Tuning a nanobody against interleukin-2

A methionine juts from a helix of Aotus nigriceps interleukin-2, offering a greasy foothold between an aspartate and an asparagine. Here a nanobody that covers this patch is mutated round by round, each time starting from the running best. All structures and outcomes are a model's predictions, and none has been measured.

Target sequence: APTSSSTKKTQLQLEHLLLDLQMLLNGINNYKNPKLTRMLTFKFYMPKKATELKHLQCLEEELKPLEEVLNLAQSKNFHLRDTRDIISNINVLVLELKGSETTFTCEYDDDTATIIEFLNGWITFCQSIISTLT

Starting nanobody: EVQLVESGGGVVQPGGSLRLSCAASGFTFSSYAMYWYRQAAGIERELIAAISSVGVTKYVDSVKGRFTISRDNSENTMYLQMNSLRAEDTGLYYCATGVLTASGYFDSYWGQGTLVTVSS

This is the structural model for those sequences.
């Protein structure tokens, strides 16, 4: 199928978002410290439905909790700076991708997620949307 | 079974260059992001570069402009070209990936590492 300039821009932005999320998830699995168990006790909320770009509002609303949990795991190394940069990039991408529908209100699932489940969920979301654009 | 095998490490003088390779098998290489990490003595592994399935790259500041990550999906191989090497680049270099398991979760896989020593 042909792709427009706007569709190619959106696809590229989603690829960047996907890589940023994957970098965070892979980094969490790299940590061998006692704080990992504590980090996994924090609750994250996932939307009941995440099938289109406007649903990225639900990711945006969880970015501050995400940064706070990741900062807990980032002691005594320069990963704290890199994590902040990754979160900042995610925030910019989400704001650009979710569009201008500012009246959208996230409906969150009753069940909470660990940081691992949260990141996996949004990675899966990005992959699903990218699949529809290609 | 997912396997990652690094090669290309060695001893090099400051300012020199090395090219690392990561041979991958046991998963659909072209579908997954790949990463380079390094571990100096006495510190935790640190991410240094990442490359998406479609070639989007990201680097930490300390290697930006000096290191280039790349991939050849036809050869199931990822590379790290390291130029202008410094003593602080000394360490064990690992390739890594996250692959969806049968249970539907992303899991991390790591190679055994290849040693890079930058010394005069």
């Amino acid at each position: 199928a042909p792709t427009s300039s706007s569709t190619k821009k959106t696809q590229l932005q989603l690829e960047h978002l996907l890589l940023d999320l994957q970098m965070l998830l892979n980094g969490i699995n790299n940590y061998k410290n006692p704080k990992l168990t504590r980090m996994l006790t924090f609750k994250f909320y996932m939307p009941k439905k995440a099938t289109e770009l406007k649903h990225l509002q639900c990711l945006e609303e969880e970015l501050k909790p995400l940064e706070e949990v990741l900062n807990l795991a980032q002691s005594k190394n320069f990963h704290l700076r890199d994590t902040r940069d990754i979160i900042s990039n995610i925030n910019v991408l989400v704001l650009e991708l979710k569009g201008s529908e500012t009246t959208f209100t996230c409906e969150y699932d009753d069940d909470t997620a660990t940081i691992i489940e949260f990141l996996n969920g949004w990675i899966t979301f990005c992959q699903s949307i990218i699949s529809t654009l290609t | 079974e997912v396997q990652l095998v690094e090669s290309g490490g060695g001893v090099v003088q400051p300012g020199g260059s090395l090219r690392l390779s990561c041979a991958a098998s046991g998963f659909t290489f072209s579908s997954y992001a790949m990463y380079w990490y390094r571990q100096a003595a006495g510190i935790e592994r640190e991410l240094i570069a990442a490359i998406s399935s479609v070639g989007v790259t990201k680097y930490v500041d300390s290697v930006k402009g000096r290191f280039t990550i790349s991939r050849d999906n036809s050869e199931n191989t990822m590379y790290l070209q390291m130029n202008s090497l410094r003593a602080e680049d000394t360490g064990l270099y690992y390739c890594a990936t996250g692959v969806l398991t049968a249970s539907g979760y992303f899991d991390s896989y790591w190679g055994q590492g290849t040693l890079v020593t930058v010394s005069s």

Numbering is sequential along each chain, with no antibody scheme. At the start, the target's methionine, M23, meets binder residues Y35, L47, A50 and K58. On one side, the binder's CDR2 lies against target E15, H16, L19 and D20. On the other, binder Y37 and S108 hydrogen bond to target N26.

Round 1 tests Y35Q in CDR1, which, compared with the starting design, is predicted to reduce affinity. The tyrosine rests against target Q22, M23 and N26. Glutamine gives up Q22 and adds a hydrogen bond to N26, while binder Y37 loses its own bond to that residue. A new hydrogen bond need not be a net gain, and the start remains the running best.

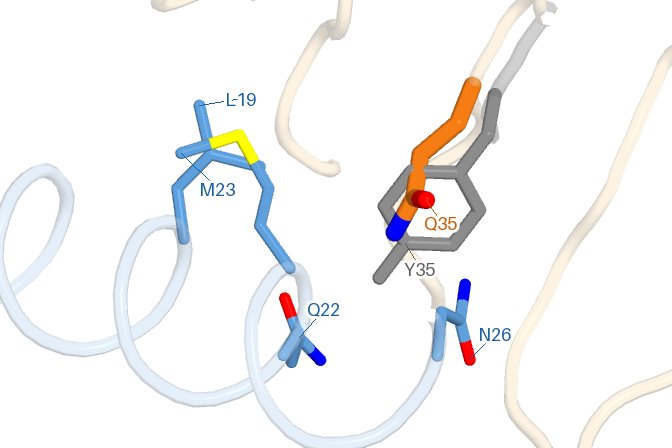
Y35Q is shown with the old side chain in gray, the new one in orange, and target L19, Q22, M23 and N26 in blue. Throughout, dashed lines are the polar contacts of just the one model drawn; a bond that most other predictions lack is treated as absent in the text.

In round 2, the K58I mutant is expected to bind far less avidly than the running best. This CDR2 lysine lies along target L19 and M23 and forms a salt bridge with D20. Isoleucine offers hydrocarbon but no charge, and the model finds no reliable placement for the binder.

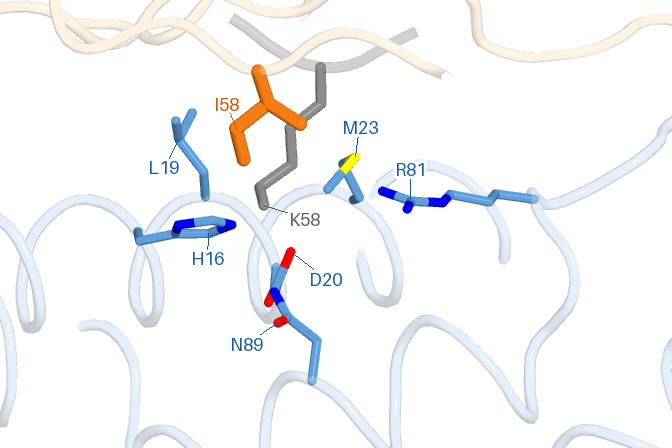
K58I is shown with target H16, L19, D20 and M23.

If the binder is given A50Y in round 3, it is predicted to bind much worse. The small CDR2 alanine fits against target L19 and M23. A tyrosine ring probably has no room there, though the mutant complex is too uncertain to confirm a clash.

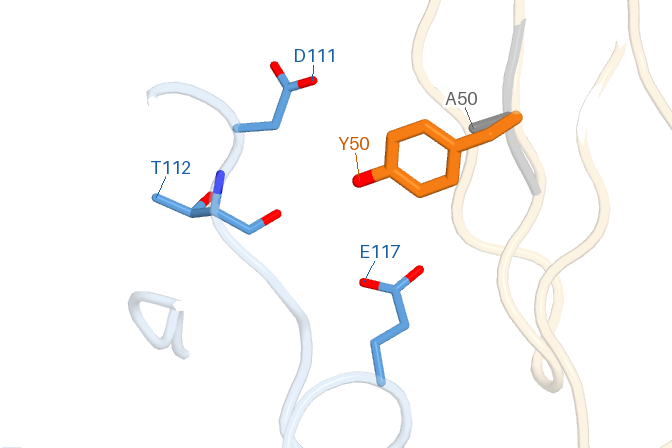
A50Y is shown near target D111, T112 and E117, with the old binder laid onto the new pose.

In round 4's S108D variant, the predicted bond with the target is far weaker than in the running best. The CDR3 serine hydrogen bonds to target N26 and touches N29. Aspartate, which yields no dependable pose, may be unwelcome because it brings a charge into this cluster of neutral amides.

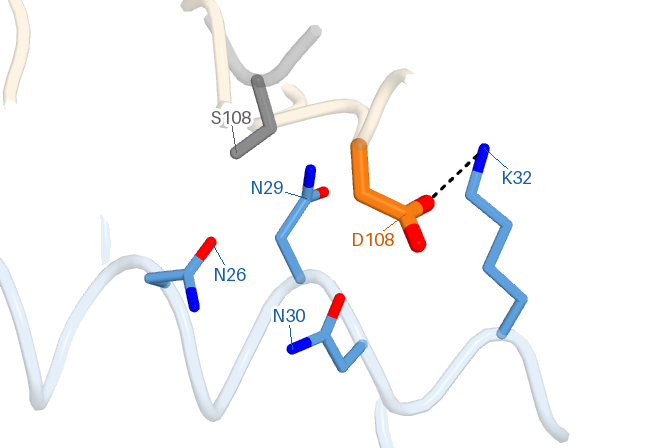
S108D is shown with target N26, N29, N30 and K32.

Following Y105E in round 5, the binder is expected to bind about as strongly as before. The CDR3 tyrosine leans on target E117, whereas glutamate finds no lasting partner. The binder shifts and trades several framework contacts, so the ring seems dispensable. A tie, however, leaves the running best unchanged.

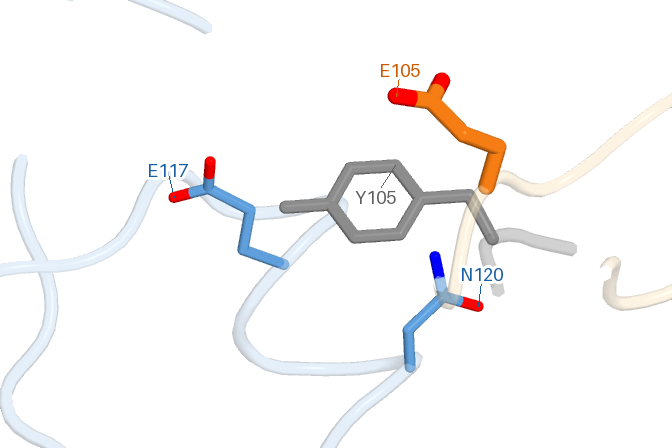
Y105E is shown with target E117 and N120.

Round 6's K58M, compared with the running best, is predicted to reduce affinity sharply. Methionine is long and flexible like lysine, yet no convincing complex emerges. This suggests that covering target L19 and M23 is not enough without a charge to pair with D20.

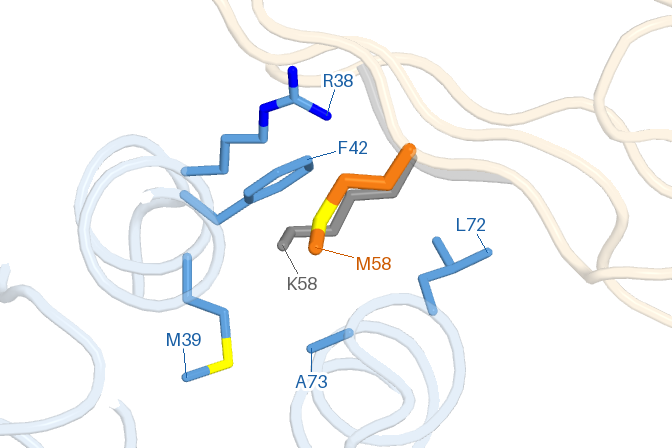
K58M is shown near target R38, M39, F42 and L72, with the old binder laid onto the new pose.

The V54G mutant of round 7 is expected to bind much as the running best does. Removing this CDR2 side chain nearly erases its contact with target E15, but binder S52 gains a hydrogen bond to that glutamate, which may compensate. Valine stays.

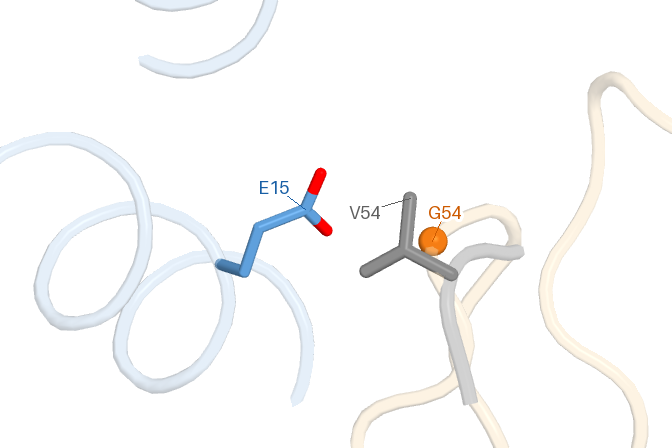
V54G is shown with target E15.

Given V54Y in round 8, the binder is predicted to bind worse, though with some doubt. Tyrosine keeps the contact with target E15 and reaches I130, but the pose moves. Binder Y35 and L47 come off target M23, and binder K58 loses its packing against target D20. Extra reach at the edge may cost fit at the center.

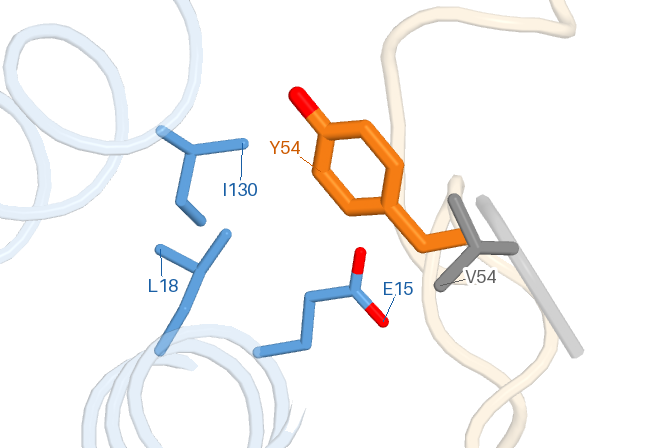
V54Y is shown with target E15, L18 and I130.

In round 9's Y105H variant, modelled binding is about as strong as in the running best. Histidine, like glutamate, lets go of target E117 and settles on nothing else. The position again appears to contribute little, and the mutation is set aside.

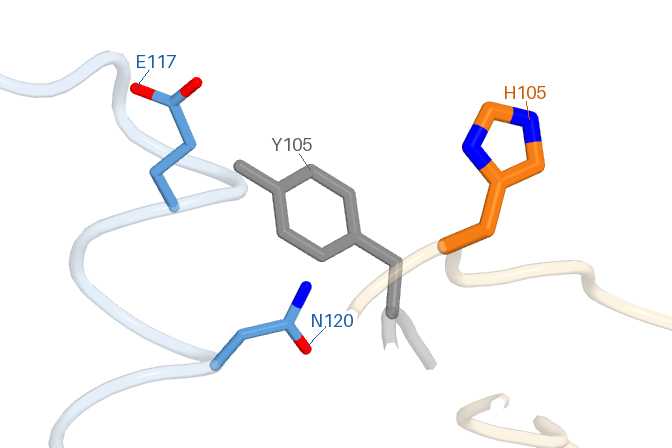
Y105H is shown with target E117 and N120.

Following A33T in round 10, the binder is expected to bind far more weakly. This CDR1 alanine only grazes target L19 and Q22, and with threonine the binder cannot be placed with confidence. A light contact does not guarantee spare room, and the branched side chain may crowd its neighbors.

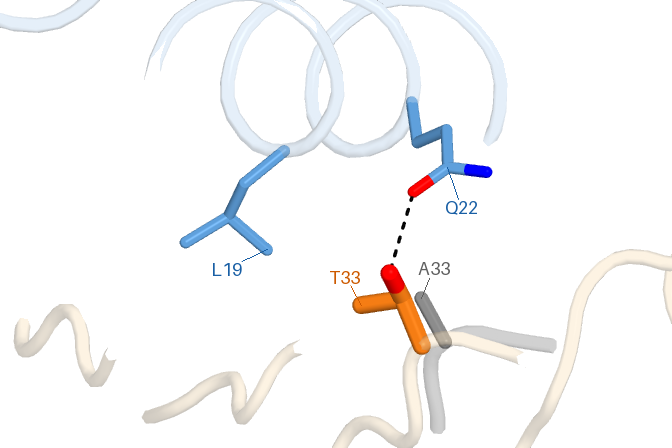
A33T is shown with target L19 and Q22.

Round 11's F106Y, compared with the running best, is predicted to enhance affinity. The CDR3 phenylalanine sits against target L25 and I123. Tyrosine lies across L25, N26 and N29 instead, hydrogen bonding to N26 and, through its backbone, to N29. A ring with a polar tip plausibly suits this mix of leucine and amides. F106Y is carried forward.

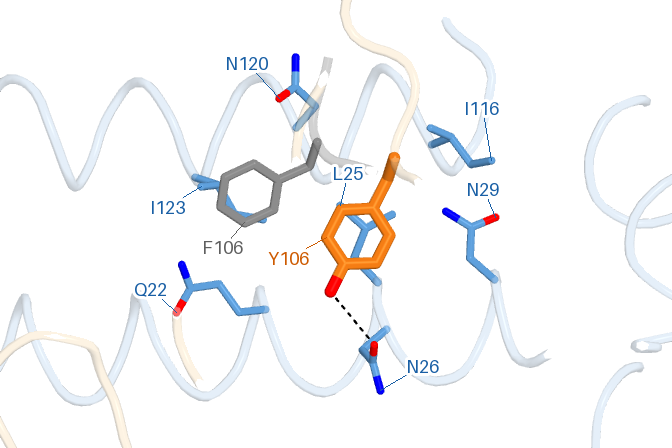
F106Y is shown with target L25, N26, N29 and I123.

In round 12, the S108P mutant is expected to bind about as well as the new running best. Serine here hydrogen bonds to target N26 and the backbone of N29, while proline simply rests on N29. Those bonds appear optional in this setting, so aspartate's earlier trouble may have been its charge. Serine is retained.

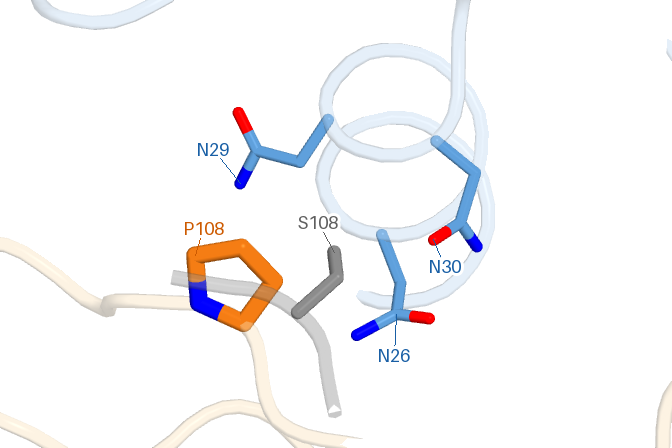
S108P is shown with target N26, N29 and N30.

If the binder is given Y35L in round 13, it is predicted to bind worse. In the running best, the tyrosine hydrogen bonds to the backbone of target Q22. Leucine preserves the contacts with target M23 and N26 but has no polar group, which may account for the decline.

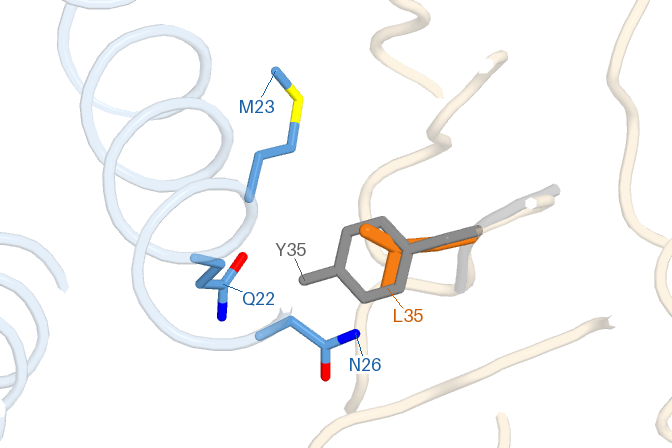
Y35L is shown with target Q22, M23 and N26.

In round 14's V56R variant, computed binding is far weaker than in the running best. The compact CDR2 valine nestles against target H16. Arginine leaves the pose unresolved, perhaps because it is too long or adds a positive charge close to binder K58.

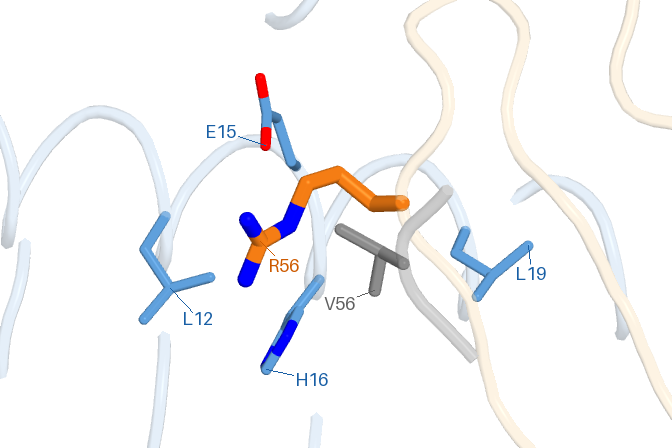
V56R is shown with target L12, E15, H16 and L19.

Following K58N in round 15, the binder is expected to bind much more weakly. The lysine now hydrogen bonds to target H16 as well as pairing with D20. Short, neutral asparagine gives no trustworthy pose, suggesting that polarity cannot replace lysine's reach and charge.

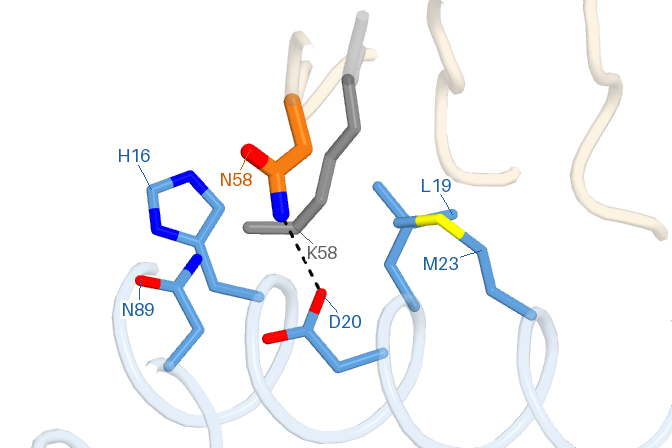
K58N is shown with target H16, L19, D20 and M23.

Round 16's Y35W, compared with the running best, is predicted to reduce affinity. Tryptophan covers target Q22, M23 and N26 but lacks tyrosine's hydrogen bond to the Q22 backbone, and binder K58 loses its bond to target H16. As with leucine, packing alone seems insufficient here.

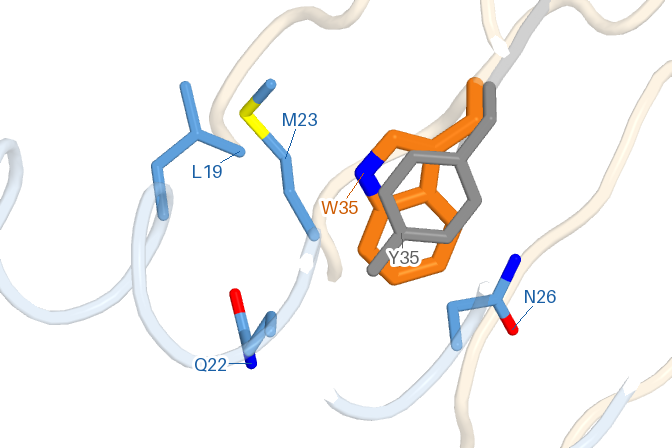
Y35W is shown with target L19, Q22, M23 and N26.

The G98L mutant of round 17 is expected to bind more avidly than the running best. Glycine at this CDR3 position scarcely reaches target N26, whereas leucine presses against Q22 and L25, probably filling an empty space. Binder R45 also gains hydrogen bonds to target N30. The running best becomes G98L/F106Y.

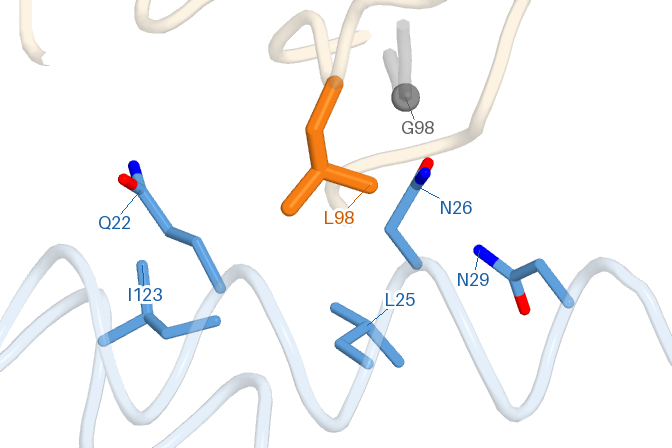
G98L is shown with target Q22, L25 and N26.

If the binder is given A33S in round 18, it is predicted to bind worse. Serine turns alanine's faint contact with target Q22 into a hydrogen bond. However, binder Y37 loses its bond to target N26, binder R45 its backbone bond to target N30, and binder A50 its contact with target M23. Even a small addition here seems to disturb the surrounding fit.

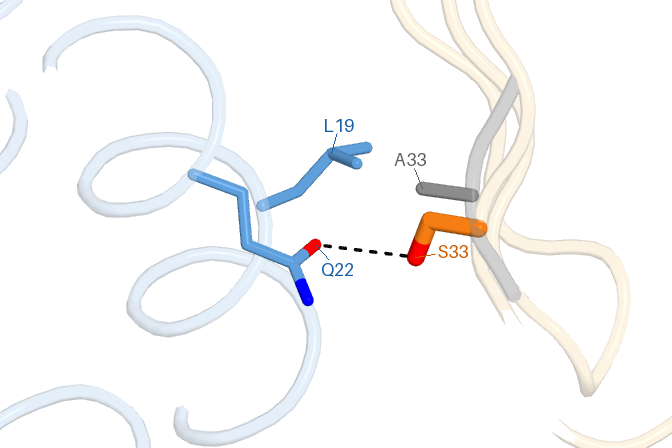
A33S is shown with target L19 and Q22.

Round 19 returns to Y35Q, and in this variant the predicted bond with the target is stronger than in the running best. Tyrosine by now touches only target M23 and N26. Glutamine keeps both and hydrogen bonds to N26, which binder L98 now reaches too. Unlike in round 1, no contact with target Q22 is surrendered and binder Y37 keeps its bond to N26, which may explain the reversal. The mutation is kept.

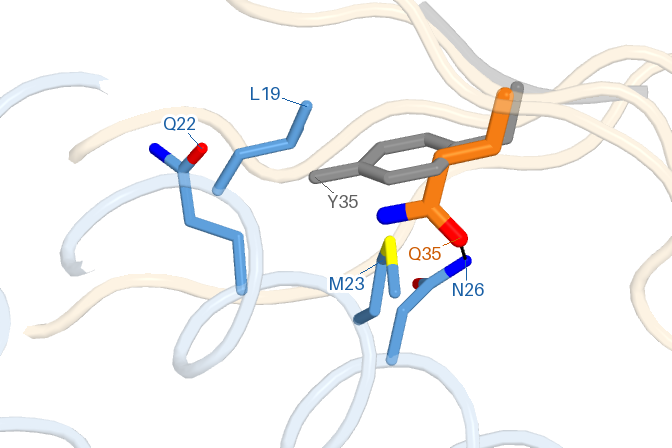
Y35Q is shown with target L19, Q22, M23 and N26.

The best design overall is Y35Q/G98L/F106Y, predicted to bind far better than the start.

Final nanobody: EVQLVESGGGVVQPGGSLRLSCAASGFTFSSYAMQWYRQAAGIERELIAAISSVGVTKYVDSVKGRFTISRDNSENTMYLQMNSLRAEDTGLYYCATLVLTASGYYDSYWGQGTLVTVSS

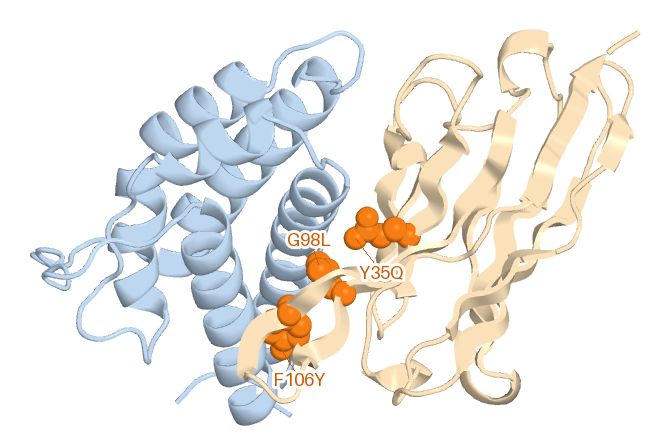
The whole final complex is shown with the target in pale blue, the binder in pale orange, and the Y35Q/G98L/F106Y side chains as orange spheres.

The predictions favor a binder that covers target L19 and M23 closely and satisfies the polar residues on either side. Toward target D20, they call for lysine at binder position 58, with alanine at 33 and 50 and a compact valine at 56. Around target N26, they favor neutral hydrogen bonding partners such as binder Q35 and Y37, although glutamine at 35 helps only in the design that already carries G98L/F106Y. Leucine at binder position 98 supplies packing against target Q22 and L25. Tyrosine is preferred at 106, but its partners vary, and in the final complex they are target N120 and I123.

The changes to avoid, by these predictions, are a neutral residue at binder position 58, added bulk at 33 or 50, arginine at 56, aspartate at 108, leucine or tryptophan at 35, and probably a large ring at 54. Position 105 is more forgiving, accepting glutamate or histidine with little predicted change.